# Tuning an antibody Fv against an XRE-family helix-turn-helix domain

The target is the XRE-family helix-turn-helix domain of a DNA-binding transcriptional regulator from Pseudomonadota.

Target sequence: MKPRTLTADERETALMALLRQLIQGNLTEGQLLRTLRREVLSLSQGDYADLVGISRRTLSDIERDTGNASLATMNRVFRPLGLRVGVLPRQPALLGRLLAEDGKQIEPTKKGN

Starting Fv, with the heavy chain (HC) and light chain (LC) each numbered sequentially: VH: QVQLVQSGAEVKKPGASVKVSCKASGYTLVDNIMHWVRQAPGQGLEWMGRINRDDGNIKYAPRLQDRVTMTRDTSTSTVYMELSSLRSEDTAVYYCAREDEDGIKYWGQGTTVTVSS VL: DVVMTQSPLSLPVTLGQPASISCKSSQSLSLGFNFMHLNWFQQRPGQSPRRLIYWEKDISSGVPDRFSGSGSGTDFTLKISRVEAEDVGVYYCMQDVQDLDTFGQGTRLEIK

A model of the two together, with the target as the first chain:
């Protein structure tokens, strides 16, 4: 039987699990994108490339962790997933300290110049 | 600051072509997509298409795809929209628009194109 | 194509009073997550459009907090809590959920 379509809450749970793997170093950005596109959204590379306004070749390169995608392109490809590319601490100890404080609620801020 | 400056008004005869330019200045880290949107007098906004300034990927609105061509000049940060086989109903203000990280945000001042006999 | 339908098309409002504009889409503006690919633009007389709202409810930088957005998968609303003279213009919803952006036909807000 064909698997049932995920609900929005189920997709969000899957997204969070994959993000934890990314942060732990168990997943690359390209692998994250490919997994979310294929297994959570069920979109082809062609359809996803059209959605985000890039060539299929560029999307394929990003998913394979190759090529020279700009920061703008990387943010573009993650936008339909509600994600953006940001900076994180390189040192594991500092990253661990940052994540230990994530239980605090951070008030939303509006983006500006 | 992000600014989009478009070329000046054009008057054309039916059957001709028009090419409108849009020069982007200012830096954004987060998006490289430029859109074209037109507005006929007294009418609403009509999306014409978009171009990715980095890799040249283009999507045209199906109604216009046979007549519109979008190009860019990377050395001058300029994009172009060319509309061929002009008709009177192509009389409109033509806007370029640029995305920020969340979608269309920055708009040019508009270019009035008038098609008349 | 995703058809965007606005109502009313003309909206006279008394200064200081609230205003509400509806936008309906012919299909869901979600890609399967809990956020909607719907935007609101304002076009004042003689000016280029200005983004007010993106992602259904997120207020664009520099936009007054008297503007708010709400909705669900196909039904969306822009609200102005207290209309000011500078709010005169035409308001457009726009979807960018797929590879063909489409606008609503516009709602003209006037001070009566």
């Amino acid at each position: 039987m064909k698997p049932r379509t995920l609900t929005a809450d189920e997709r969000e749970t899957a997204l969070m699990a994959l993000l934890r793997q990314l942060i732990q170093g168990n997943l690359t950005e390209g692998q994250l994108l490919r997994t979310l596109r294929r297994e959570v959204l069920s979109l082809s590379q062609g359809d996803y490339a059209d959605l985000v306004g890039i060539s299929r070749r560029t999307l394929s390169d990003i998913e394979r962790d190759t090529g020279n995608a700009s920061l703008a392109t990387m943010n573009r490809v993650f936008r339909p997933l509600g994600l953006r590319v940001g900076v994180l601490p390189r040192q594991p100890a500092l990253l661990g300290r940052l994540l230990a404080e994530d239980g605090k609620q951070i008030e939303p801020t509006k983006k500006g110049n | 600051q992000v600014q989009l400056v478009q070329s000046g008004a054009e008057v054309k005869k039916p059957g001709a072509s028009v090419k409108v330019s849009c020069k982007a200045s200012g830096y954004t880290l987060v998006d490289n997509i430029m859109h074209w949107v037109r507005q006929a007098p007294g009418q609403g906004l009509e999306w014409m298409g978009r171009i990715n300034r980095d890799d040249g990927n283009i999507k045209y609105a199906p109604r216009l795809q046979d007549r519109v061509t979008m190009t860019r000049d990377t050395s001058t940060s300029t994009v172009y929209m060319e509309l061929s086989s002009l008709r009177s109903e192509d009389t409109a203000v033509y806007y370029c628009a640029r995305e920020d990280e969340d979608g269309i945000k920055y708009w040019g001042q508009g270019t009035t194109v008038t098609v008349s006999s | 194509d995703v058809v965007m339908t606005q109502s009313p098309l003309s909206l006279p409002v008394t200064l200081g009073q609230p205003a509400s504009i509806s936008c309906k889409s012919s299909q869901s503006l979600s890609l399967g997550f809990n956020f909607m690919h719907l935007n609101w633009f304002q076009q004042r007389p003689g000016q280029s459009p200005r983004r007010l709202i993106y992602w259904e409810k997120d207020i664009s930088s520099g936009v007054p907090d008297r503007f708010s957005g709400s909705g669900s998968g196909t039904d969306f609303t822009l609200k102005i809590s207290r209309v000011e003279a500078e709010d005169v213009g035409v308001y457009y919803c726009m979807q960018d959920v797929q590879d063909l952006d489409t606008f609503g036909q516009g709602t003209r807000l006037e001070i009566k």

Every structure and every effect on binding described here comes from computation rather than experiment.

## 1. HC D31S and HC N57Y

The double mutant HC D31S and HC N57Y is predicted to bind better than the starting Fv. In CDR-H2, HC N57 rests against target I54. Tyrosine keeps that contact, extends over target G53 and hydrogen-bonds to target D50. In CDR-H1, HC D31 only grazes target A72, while serine grazes both A72 and R76.

Elsewhere, the HC D100 backbone gains a hydrogen bond to target R79, and several packing contacts shift. An aromatic ring may cover the target loop better, but neither mutation can be credited alone. Both enter the parent sequence.

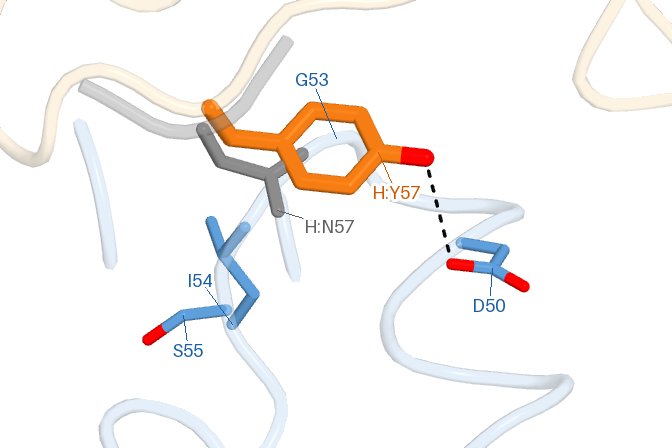
HC N57Y, with the old side chain in gray, the new one in orange, and target D50, G53, I54 and S55 in blue. Dashes in these pictures mark polar contacts in a single prediction; the text follows the consensus of the predictions, so the two can differ.

## 2. LC H37F

LC H37F leaves predicted binding about the same. The CDR-L1 histidine only brushes target P80, whereas phenylalanine packs against target R79 and P80. Meanwhile, R79 exchanges its bonds with HC E99 and HC D100 for bonds with LC D96 and HC D102. The extra packing and changed partners bring no apparent net benefit, and the parent sequence keeps histidine.

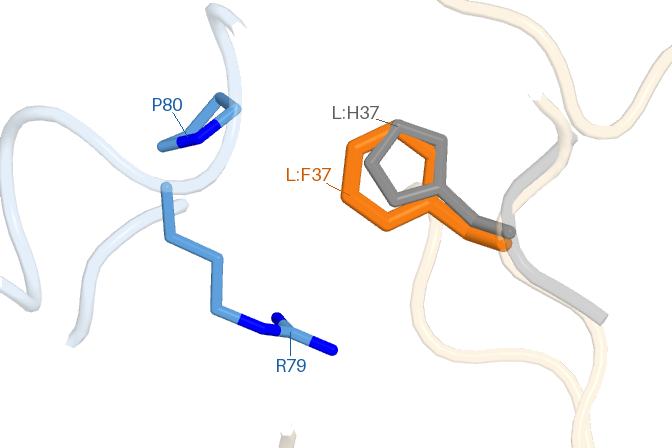
LC H37F beside target R79 and P80.

## 3. HC E99D

HC E99D comes out behind the parent sequence in the prediction. This CDR-H3 glutamate forms salt bridges with target R76 and R79. Aspartate carries the same charge but is one methylene shorter, and it bridges only to R76. Target R79 turns to LC D96 instead. Reach seems to matter along with charge, so glutamate stays.

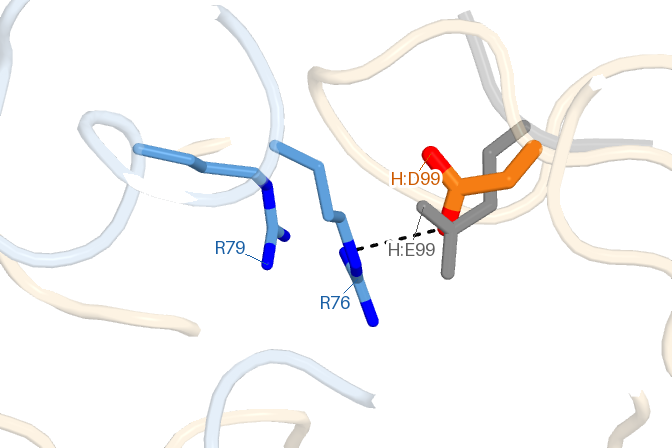
HC E99D with target R76 and R79.

## 4. LC V97T

Predicted binding is essentially unchanged by LC V97T. At this CDR-L3 position, valine and the similarly shaped threonine both make only glancing contact with target L51. A hydroxyl probably has little to gain or lose at such a peripheral site, and the mutation is not kept.

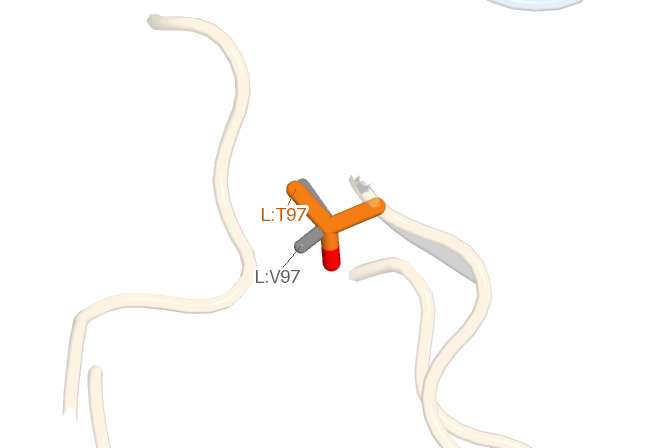
LC V97T, with no target residue close enough to be drawn.

## 5. HC S31G

HC S31G comes out roughly level with the parent sequence in the prediction. Serine lies at the fringe of target A72 and R76, and glycine retains only the faint contact with A72. This suggests that the serine side chain contributes little, although it remains in the parent sequence.

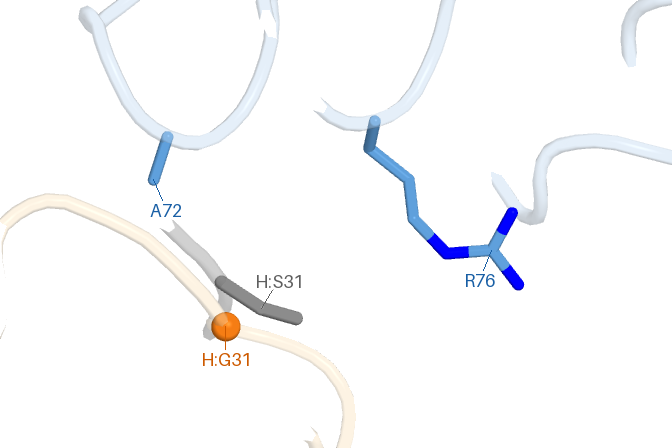
HC S31G near target A72 and R76.

## 6. HC D55I

HC D55I is predicted to weaken binding. The CDR-H2 aspartate hydrogen-bonds to target T58 and to the backbone of target S55. Isoleucine can make neither bond and leans on target I54 instead. The new hydrophobic contact apparently does not repay the loss of well-placed polar bonds, so aspartate is retained.

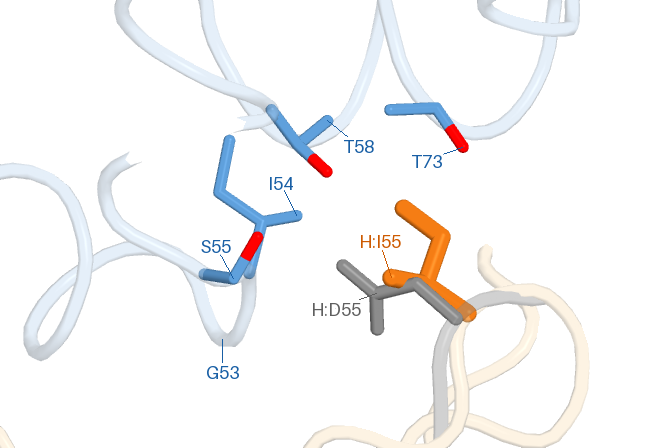
HC D55I among target G53, I54, S55, T58 and T73.

## 7. LC F33L

LC F33L comes out ahead in the prediction and joins the parent sequence. The CDR-L1 phenylalanine sits in a largely hydrophobic patch formed by target R11, L15, V40, L41 and L81. Leucine touches the same residues except V40. The contacts alone do not explain the gain, though a smaller, branched side chain may fit more comfortably among these helices.

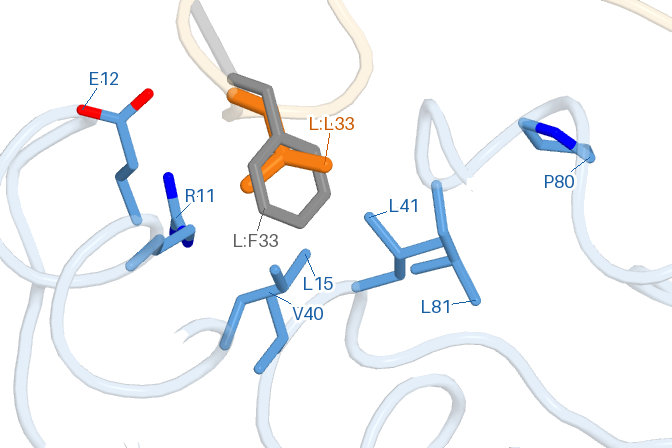
LC F33L with target R11, E12, L15, V40, L41, P80 and L81.

## 8. HC V30T

HC V30T makes no appreciable difference to predicted binding. In CDR-H1, valine skims target A72 and N113, while threonine skims target A72, N75 and R76. Neither side chain engages firmly, which probably explains the tolerance. Valine stays.

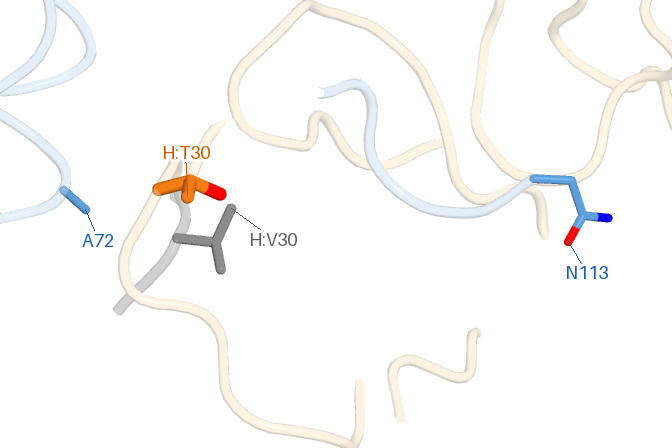
HC V30T near target A72 and N113.

## 9. HC I33L

HC I33L is predicted to strengthen binding. The CDR-H1 isoleucine lies against target R76, and leucine holds that contact while also reaching target G53. The HC L29 backbone gains a hydrogen bond to target N75, although HC D54 loses its bond to target T73.

These side chains are isomers, so the benefit probably comes from shape: branching farther from the backbone may help leucine span the target's helix and loop. The mutation is carried forward.

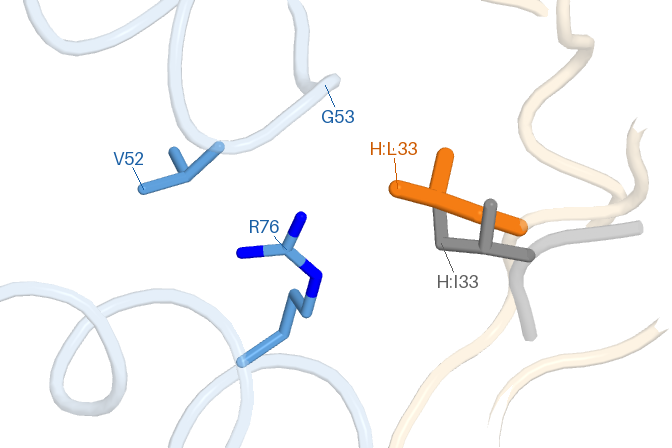
HC I33L beside target V52, G53 and R76.

## 10. HC V30T with HC L33 present

On the updated parent sequence, HC V30T is again predicted to bind about equally well. Valine and threonine now make the same faint contacts with target A72, N75, R76 and R79. A nearby mutation can alter what a position prefers, but there is no sign of that here, and valine remains.

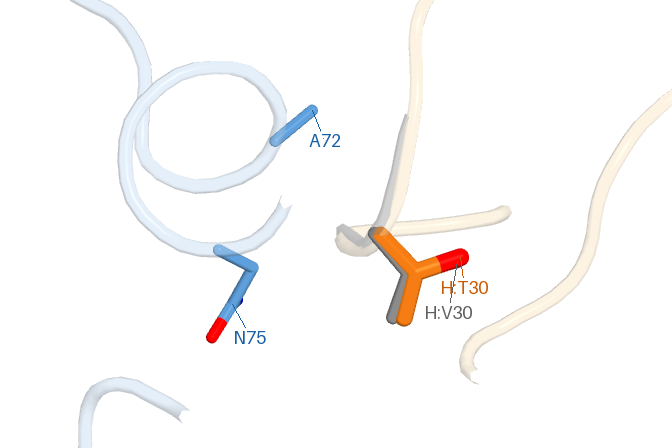
HC V30T near target A72 and N75.

## 11. HC N52T and LC L33M

The mutant combining HC N52T and LC L33M is predicted to bind far worse. In CDR-H2, HC N52 hydrogen-bonds to the backbone of target G53, which the shorter threonine scarcely reaches. At LC position 33, methionine keeps leucine's contacts with target R11 and L41 but loses target L81.

HC D54 gains hydrogen bonds to target S70 and T73, while HC L29 loses its bond to target N75. Either mutation, or both, could cause the large drop, and neither is kept.

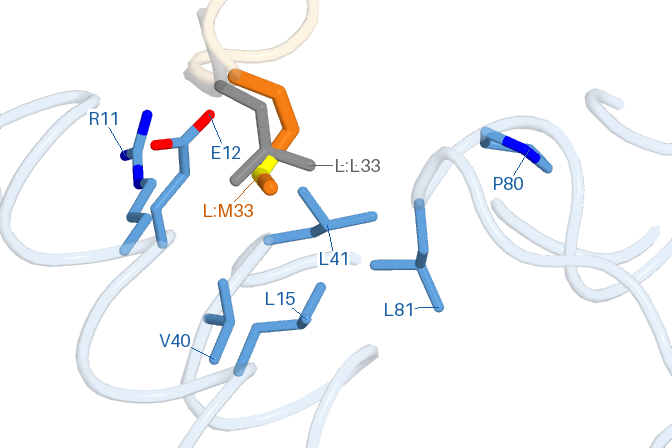
LC L33M with target R11, E12, L15, V40, L41, P80 and L81.

## 12. LC G32Y

LC G32Y falls far behind the parent sequence in the prediction. This CDR-L1 glycine hydrogen-bonds through its backbone to target R11. Tyrosine replaces that bond with packing against target R11, L41, L43 and L51.

HC L29, HC R50 and HC D100 also lose hydrogen bonds to the target. Such scattered losses suggest that the bulky ring shifts how the whole Fv sits, outweighing the added contacts. Glycine is retained.

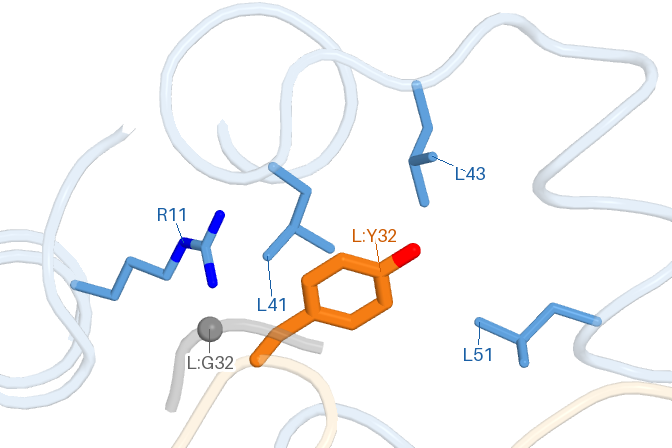
LC G32Y among target R11, L41, L43 and L51.

## 13. HC G103E

HC G103E is predicted to weaken binding greatly. The CDR-H3 glycine lies just within reach of target R79, yet glutamate finds no stable partner on the target. R79 loses its salt bridge with HC E99 and pairs with LC D96, close to the like-charged LC R51. HC L29 also loses contacts with target L71 and N75.

Placing an acid near an arginine does not guarantee a salt bridge, and here it may crowd or reshape the loop. The parent sequence keeps glycine.

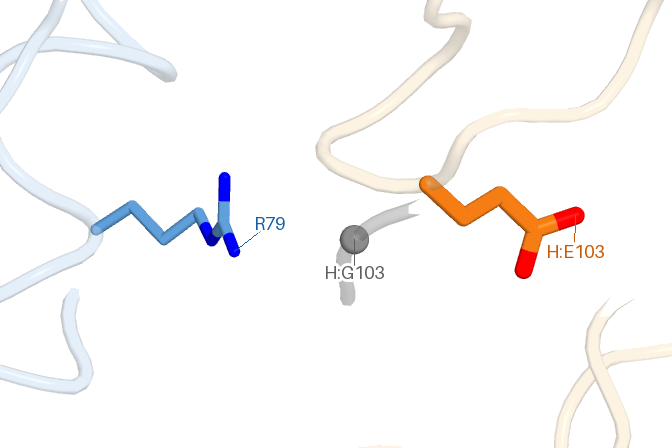
HC G103E near target R79.

## 14. HC L33Y

With HC L33Y, the Fv is predicted to bind much worse. Tyrosine preserves leucine's packing against target G53 and R76, adds target V52, and hydrogen-bonds to the backbones of V52 and G53. However, HC R50 loses its bonds to the backbones of target D50 and L51, and HC L29 loses its bond to target N75. The larger ring seems to gain its contacts at its neighbors' expense, so leucine stays.

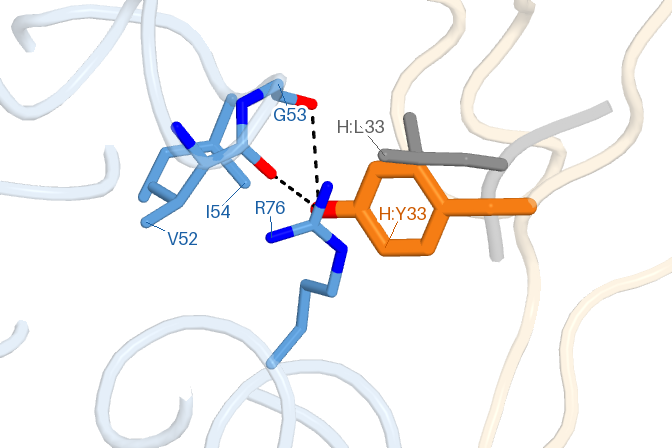
HC L33Y beside target V52, G53, I54 and R76.

## 15. HC K105T and LC D99N

Together, HC K105T and LC D99N leave predicted binding about where it is. Neither lysine nor threonine at HC position 105, in CDR-H3, makes lasting contact with the target. In CDR-L3, LC D99 packs against target D50 despite their shared negative charge. Asparagine keeps the packing without the repulsion, and HC Y57 gains a hydrogen bond to that target residue's backbone.

These contacts look favorable and do not explain the flat result. The two mutations could each be neutral or could offset one another, and neither is adopted.

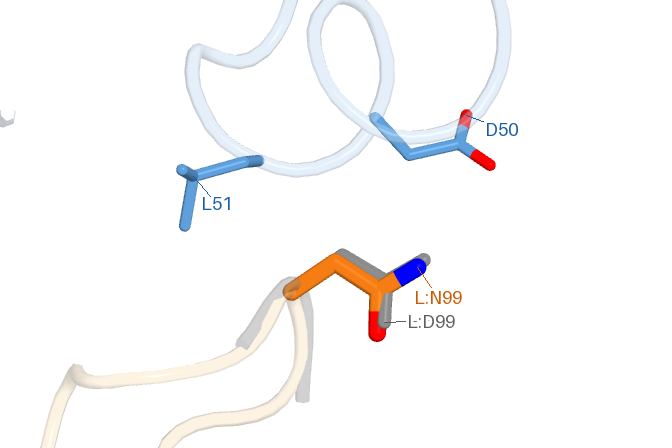
LC D99N beside target D50 and L51.

## The final design and what the target favors

The best design overall is mutant 9, which carries HC D31S, HC I33L, HC N57Y and LC F33L. It is predicted to bind far better than the starting Fv, with moderate confidence in the modelled interface.

Final sequence: VH: QVQLVQSGAEVKKPGASVKVSCKASGYTLVSNLMHWVRQAPGQGLEWMGRINRDDGYIKYAPRLQDRVTMTRDTSTSTVYMELSSLRSEDTAVYYCAREDEDGIKYWGQGTTVTVSS VL: DVVMTQSPLSLPVTLGQPASISCKSSQSLSLGLNFMHLNWFQQRPGQSPRRLIYWEKDISSGVPDRFSGSGSGTDFTLKISRVEAEDVGVYYCMQDVQDLDTFGQGTRLEIK

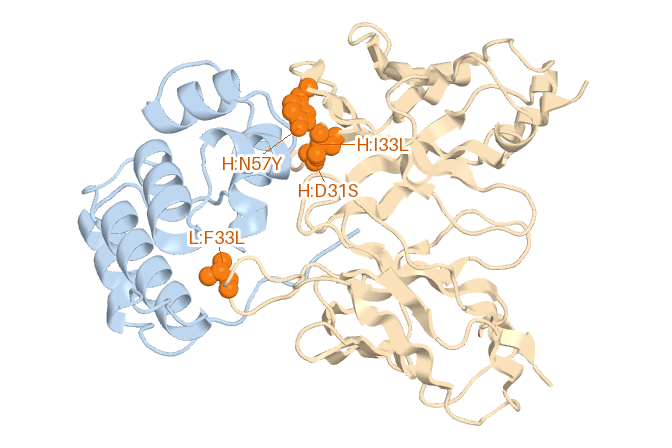
The final complex, with the target in pale blue, the Fv in pale orange, and side chains that differ from the start as orange spheres.

The predictions favor medium-sized hydrophobic side chains at two sites: leucine at LC position 33, against target R11, L41 and L81, and leucine at HC position 33, between target G53 and R76. In the model, HC L29 adds packing against target L71, and LC F35 covers target P80 to G82, although neither position is varied here.

Along target D50 to T58, the favored CDR-H2 offers hydrogen bonds from HC R50, N52, D55 and Y57. Support is clearest for the aspartate, since the asparagine and tyrosine are tested only in double mutants and the arginine is not mutated. Facing target R76 and R79, the predictions prefer HC E99, an acid long enough to reach both.

They disfavor shortening that acid, making HC D55 hydrophobic, putting tyrosine at HC position 33, or replacing LC G32 or HC G103 with a large side chain. On this target, they tend to reward a closer fit that leaves most of the surrounding polar bonds intact.